# Interface edits in a nanobody designed against a bacterial peptidase domain

The target was a peptidase S24/S26A/S26B/S26C domain-containing protein from an Acholeplasmataceae bacterium.

Target sequence: MIEKIKAREIFDNLAEILAEQDIKIKISGNSMWPFFIDKKTNVRLTKIKSIKKNNVYLFKYQNNYVLHRLIKIKGETLIFQGDGNNAKEIVDKTALVAELVAFENKRLIYTTNKCYRLKVFLYRLLPRRVVIKLFKRVK

Starting nanobody, numbered sequentially: QVQLQESGGGLVQAGGSLRLSCAASGSTDSIFATGWYRQAPGKQRELVAVIIDRSIRYADSVKGRFTISRDNAKNTVYLQMDSLRPEDTAVYYCNAVVFEDTINDYWGQGTQVTVSS

Predicted structure:
């Protein structure tokens, strides 16, 4: 039986690379629907430049790594939630690994794009029950 | 699901060379990192070389002697091992990493490399 290698070694190397350049990763999973699409969206990650509500970050959580949206800042405590999830993650600022600066479904969109930022703001006003029902109907 | 198949291991004299291959099949589009690890008898498995996006990293013990490369058309990763030493003797494992909401690892069965003095 092959023992799994700790994800830590991969992300230690990722942190070193991010100190020098951006990284593009194709994501999978549905936790960031509708903005990120399973096995289609490429994301561009950089080192942490700022901590702002509604930005997306890669962070350490429960011995693994998660790419979700920052929905609330309480001092040193950060609260995250996947765009298509009801569950929340509560972590300290030191858990942050990378910042998302762009993503591409069909075209490249930078997180500074005002239309995108408005869509995120409006989307986050919807009750989570409505969001989950919408995801189930589309899929 | 990703399946990995290593090949190219064997017995070689010190100073010699080997090239390992790792063919990936299945859902390979989602692989964001791929590389080689090794495990010598009685030791923990250690990273040898990894490709993350376009960036390559090597363990200090193999820098300048080993070269990792990738052929995306064949979904195959290679490890060229030159100037082999007896301490390079180990089972070499191919690894692929996918970000599926969290990190998932996939591993090959391993290929034995034995370097005689």

Every structure and binding outcome described here was computed rather than measured.

## 1. F32Y/S55L

In the nanobody, F32 (CDR1) rested against target I25, while S55 (CDR2) touched target I17 and hydrogen-bonded to Q21. Applied to the starting design, F32Y/S55L was predicted to disfavor binding strongly and was dropped. No reliable complex emerged. A hydroxyl beside a nonpolar residue, or added bulk at position 55, may have been responsible.

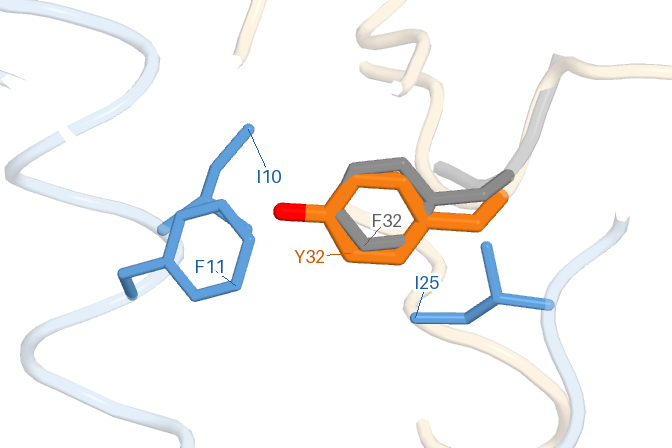
F32Y near target I10, F11 and I25, with the old side chain gray, the new one orange and target residues blue. The close-ups each come from a single predicted structure, whose polar contacts are dashed; the text follows the consensus of the predictions, so the two can differ.

## 2. S55A/E100Y/D105E

S55 lay against target I17 and bonded to Q21; in CDR3, E100 grazed target S28 and D105 grazed target I5. The predicted effect was highly favorable, and this mutant became the running best. A55 retained target I17 without the Q21 bond, Y100 covered target S28 and G29, and E105 reached target K6 and the A7 backbone. Binder V50 and I103 also gained contacts. Broader packing probably helped, although no edit was isolated.

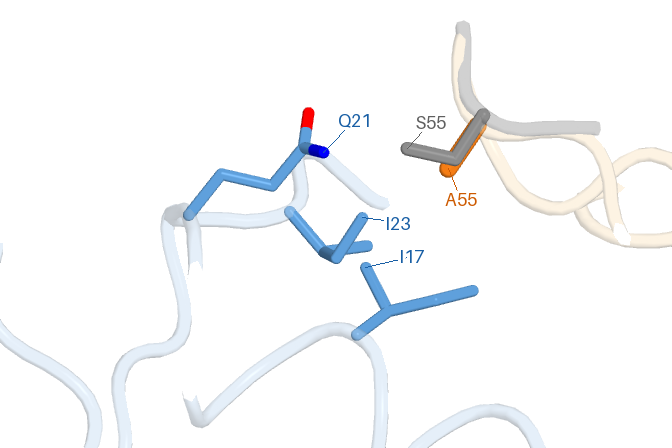
S55A beside target I17, Q21 and I23.

## 3. V98I/F99L/I103V

In CDR3, V98 had no stable contact, F99 touched target I27, L58, V66 and L67, and I103 touched target K6, F11 and Y65. With these edits, the target was predicted to be held more tightly, and all were carried forward. I98 brushed target S28. L99 kept target L67 and the backbone bond to S28, while V103 added a backbone bond to target Y65. Smaller side chains may have seated the loop better, despite binder T102 losing contacts.

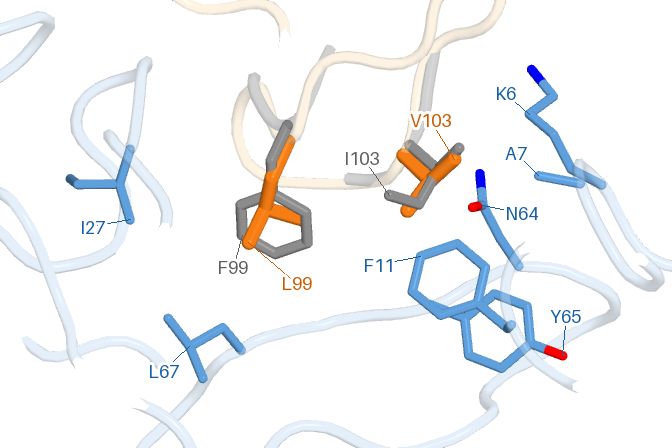
F99L and I103V among target F11, I27, Y65 and L67.

## 4. I52K/R57Y

In CDR2, I52 nestled among target I10, N13, L14, I17 and I23, and R57 formed a salt bridge with target E20. The mutant amounted to a large predicted loss and was discarded. Its placement was uncertain, plausibly because it put a charge into a mostly hydrophobic patch while removing an ion pair.

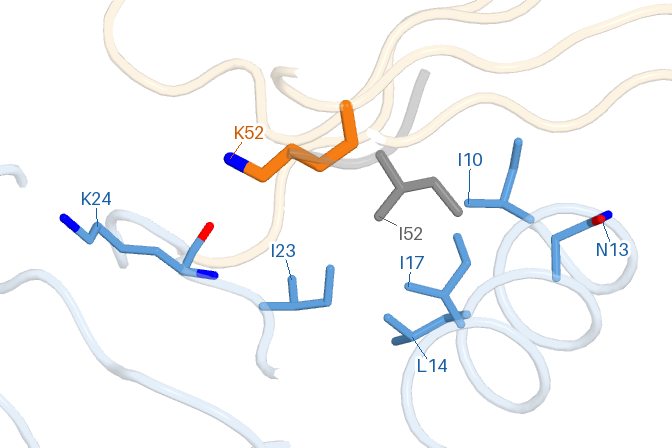
I52K near target I10, L14, I17 and I23, with the mutant laid onto the earlier design's pose.

## 5. D53N/Y100N

D53 (CDR2) touched target I23 and K24, bonding to the K24 backbone, and Y100 covered target S28 and G29. Applied to the running best, the pair was roughly binding-neutral in the prediction and was not retained. N53 kept only target I23, whereas N100 hydrogen-bonded to target S28 and the G29 backbone. These bonds may have offset the losses, suggesting that position 100 did not require a ring.

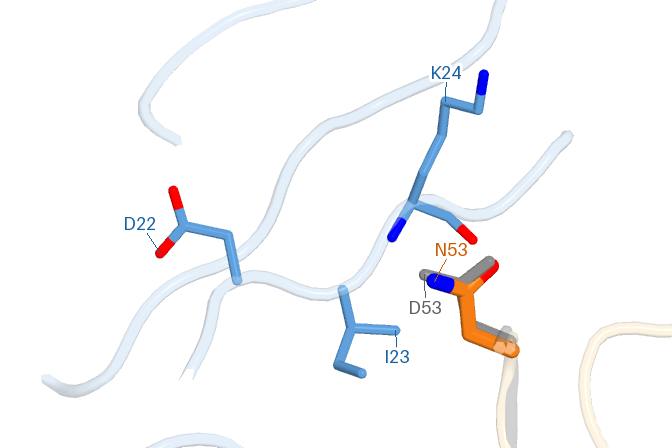
D53N beside target D22, I23 and K24.

## 6. I52R/R57T/L99D

I52 occupied the patch around target L14, R57 paired with target E20, and L99 touched target L67. The computed effect was strongly unfavorable, leaving the running best unchanged. No dependable binding mode was found. Burying charges at two hydrophobic positions would probably be costly, and threonine could not replace the salt bridge.

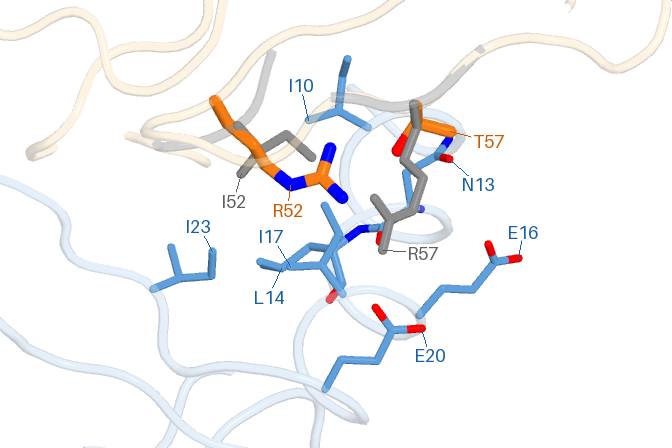
I52R and R57T near target L14, I17 and E20, with the mutant laid onto the earlier design's pose.

## 7. T102Y/V103E

T102 (CDR3) only skimmed target N64 to V66, while V103 touched target K6, F11 and Y65 and made backbone bonds to N64 and Y65. The mutant was expected to hold the target far more weakly and was rejected. Y102 reached target Y61, V66 and E89, but E103 lost all stable contact. A carboxylate was probably ill suited to the aromatic site, and the tyrosine's new contacts did not rescue the pair.

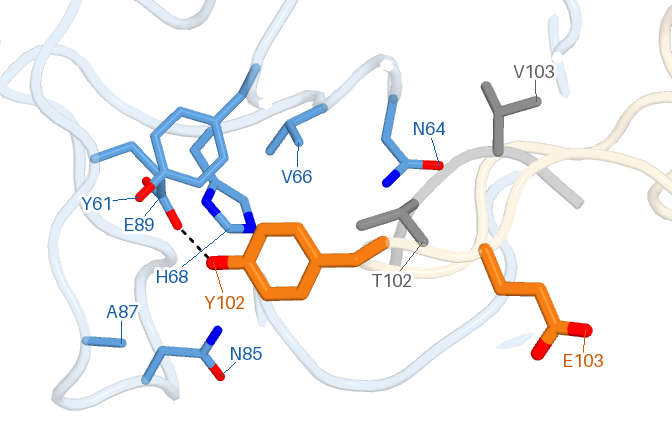
T102Y and V103E with target Y61, N64, V66 and E89.

## 8. D53S/Y100E/V103L

D53 bonded to the target K24 backbone, Y100 covered target S28 and G29, and V103 adjoined target F11 and Y65. The combination registered as a predicted loss and was set aside. S53 preserved the bond but packed only against target I23, and E100 lost target G29. L103 kept valine's contacts and added target A7, so reduced packing at the other two positions may have contributed.

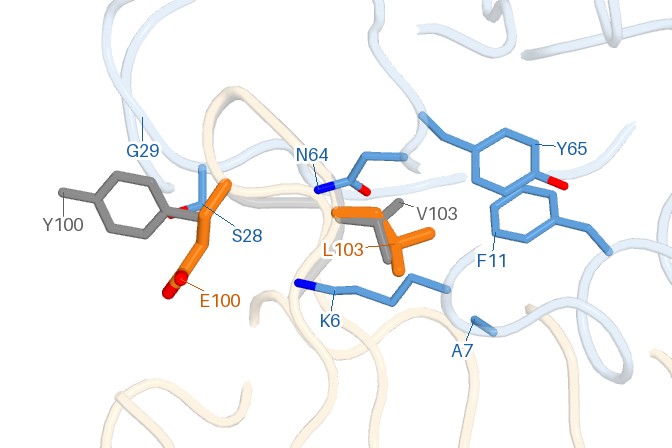
V103L and Y100E with target F11, S28, G29 and Y65.

## 9. S30Y/V103M

S30 (CDR1) hydrogen-bonded to target S28, and V103 sat against target K6, F11 and Y65. Applied to the running best, these edits disfavored modelled binding and were not kept. Y30 traded its bond for contact with target K26 and K39, while M103 lost target K6. Flexible methionine may have fitted less well than compact valine, but the contacts did not settle the cause.

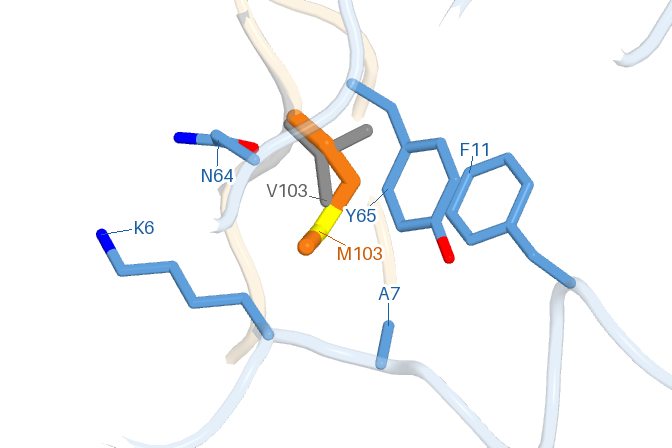
V103M near target K6, F11 and Y65.

## 10. S30G/I52M/L99T

S30 bonded to target S28, I52 filled the patch around target L14, and L99 met target L67. The predicted effect was markedly unfavorable, and the running best stood. The mutant could not be placed reliably. Methionine preserved hydrophobicity but not branching, threonine offered less nonpolar surface, and glycine may have loosened CDR1; any of these could have mattered.

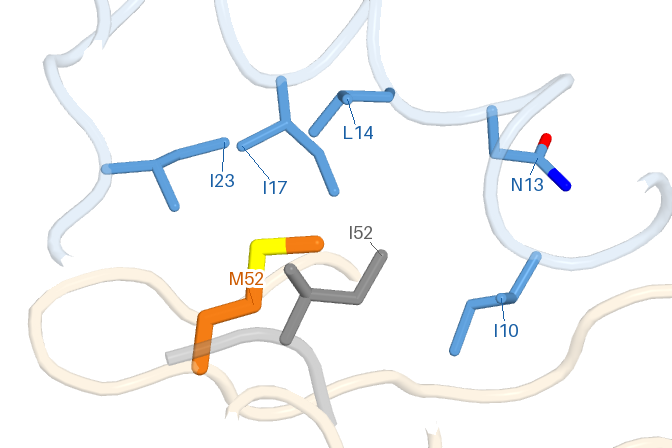
I52M among target I10, L14, I17 and I23.

## 11. A55N/R57G/D101F

A55 touched target I17, R57 paired with target E20, and D101 (CDR3) hydrogen-bonded to target S31 and the backbone of N30 and S31. With these edits, the target was predicted to be held much more weakly, so none was adopted. No credible complex resulted. Phenylalanine could not reproduce the aspartate's side-chain bonds, and glycine removed the salt bridge, both likely penalties.

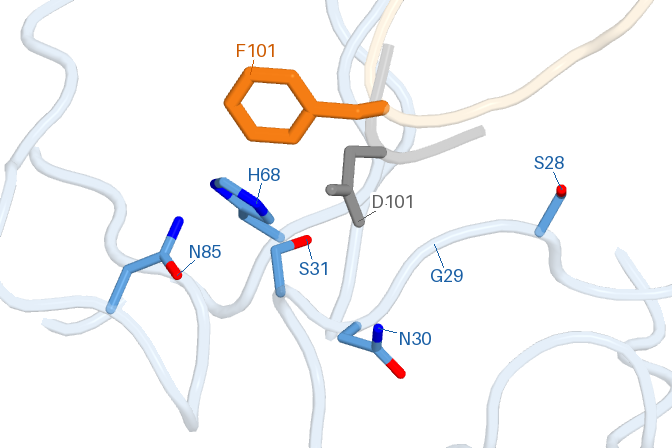
D101F beside target S28, G29, N30 and S31.

## 12. S30A/V103N

S30 bonded to target S28, and V103 lay against target F11 and Y65. The mutant represented a large computed loss and was abandoned. A30 merely brushed target K26 and S28, N103 had no lasting contact, and binder D101 lost part of its hold on target S28 to N30. As with glutamate, a polar residue at position 103 appeared to unseat CDR3.

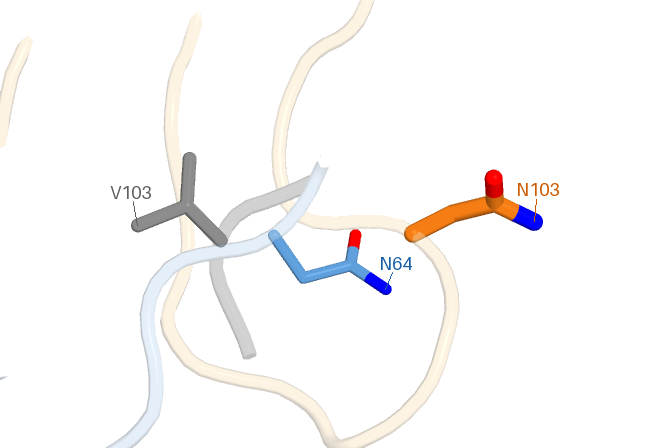
V103N near target N64, with the old binder laid onto the new pose.

## 13. F32Y/D53G/I98W

F32 touched target F11 and I25, D53 bonded to the target K24 backbone, and I98 grazed target S28. Applied to the running best, the set strongly disfavored predicted binding and was discarded. The complex was unresolved, as in the earlier mutant containing F32Y. This cast suspicion on the hydroxyl, although the lost aspartate or bulky tryptophan could also have been responsible.

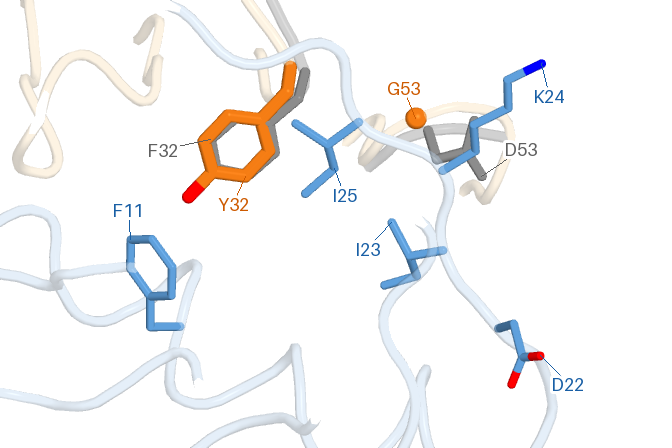
F32Y and D53G with target F11, I23, K24 and I25.

## 14. S30D/N104S

S30 bonded to target S28, and N104 (CDR3) lightly touched target K6. The modelled effect was highly unfavorable, and neither edit was kept. D30 retained the bond and added a salt bridge to target K39, while S104 made no stable contact. Binder Y37, I52 and V103 each lost some packing, but these modest changes did not explain so large a decline.

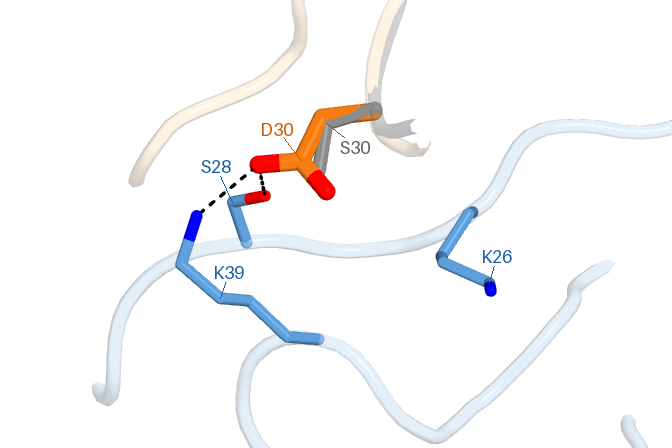
S30D near target K26, S28 and K39.

## 15. S30L/V97L

S30 bonded to target S28, and V97 (CDR3) only just reached target I10. With both edits, the target was expected to be held more tightly, and the mutant became the running best. L30 lay against target K26, S28 and K39, and L97 against target A7 and I10. Added nonpolar contact, possibly along the lysines' aliphatic stems, seemed to outweigh the loss of the serine's bond and of binder E105's bond to target A7.

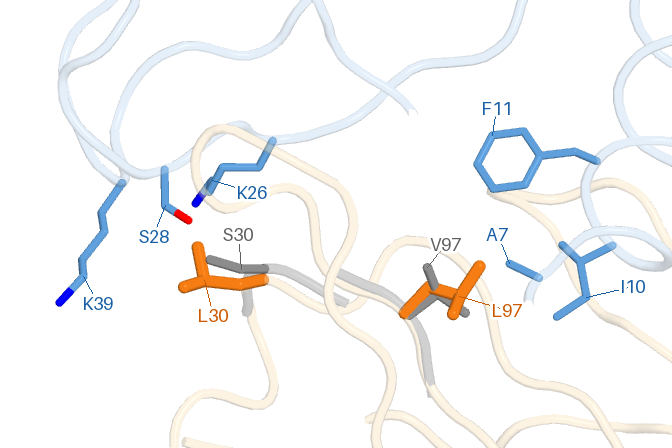
S30L and V97L with target A7, I10, K26, S28 and K39.

## Final design and target preferences

The best design carried S30L/S55A/V97L/V98I/F99L/E100Y/I103V/D105E. It had a confidently modelled interface and far better predicted binding than the start.

Final nanobody: QVQLQESGGGLVQAGGSLRLSCAASGSTDLIFATGWYRQAPGKQRELVAVIIDRAIRYADSVKGRFTISRDNAKNTVYLQMDSLRPEDTAVYYCNALILYDTVNEYWGQGTQVTVSS

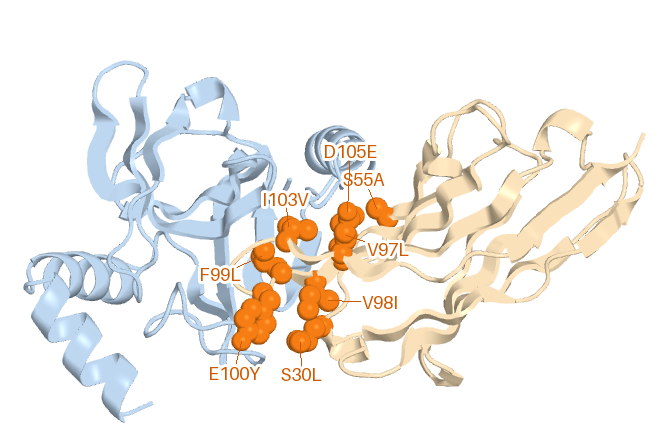
The final complex, with the target pale blue, the binder pale orange and side chains that differ from the start as orange spheres.

Because edits always came in groups, preferences at single positions remained inferences. Along the target helix, the predictions favored branched hydrophobic residues: binder I52 against target I10, L14 and I17, and L97 against target A7 and I10. These were supported by a small residue at binder position 55 and by R57 paired with target E20. Binder F32 suited target F11 and I25, D53 bonded to the target K24 backbone, and L30 covered target K26 and K39.

In CDR3, the predictions favored L99 against target L67, D101 bonded to the target S28 to S31 loop, and compact V103 against target F11 and Y65. Backbone bonds to target S28, N64 and Y65 accompanied these contacts, and position 100 appeared to accept tyrosine or asparagine.

The predictions argued against charged or polar residues at binder positions 52, 99 and 103, tyrosine at 32, and removal of R57 or D101. Neither a new salt bridge nor extra aromatic contact ensured a predicted gain when packing was lost elsewhere.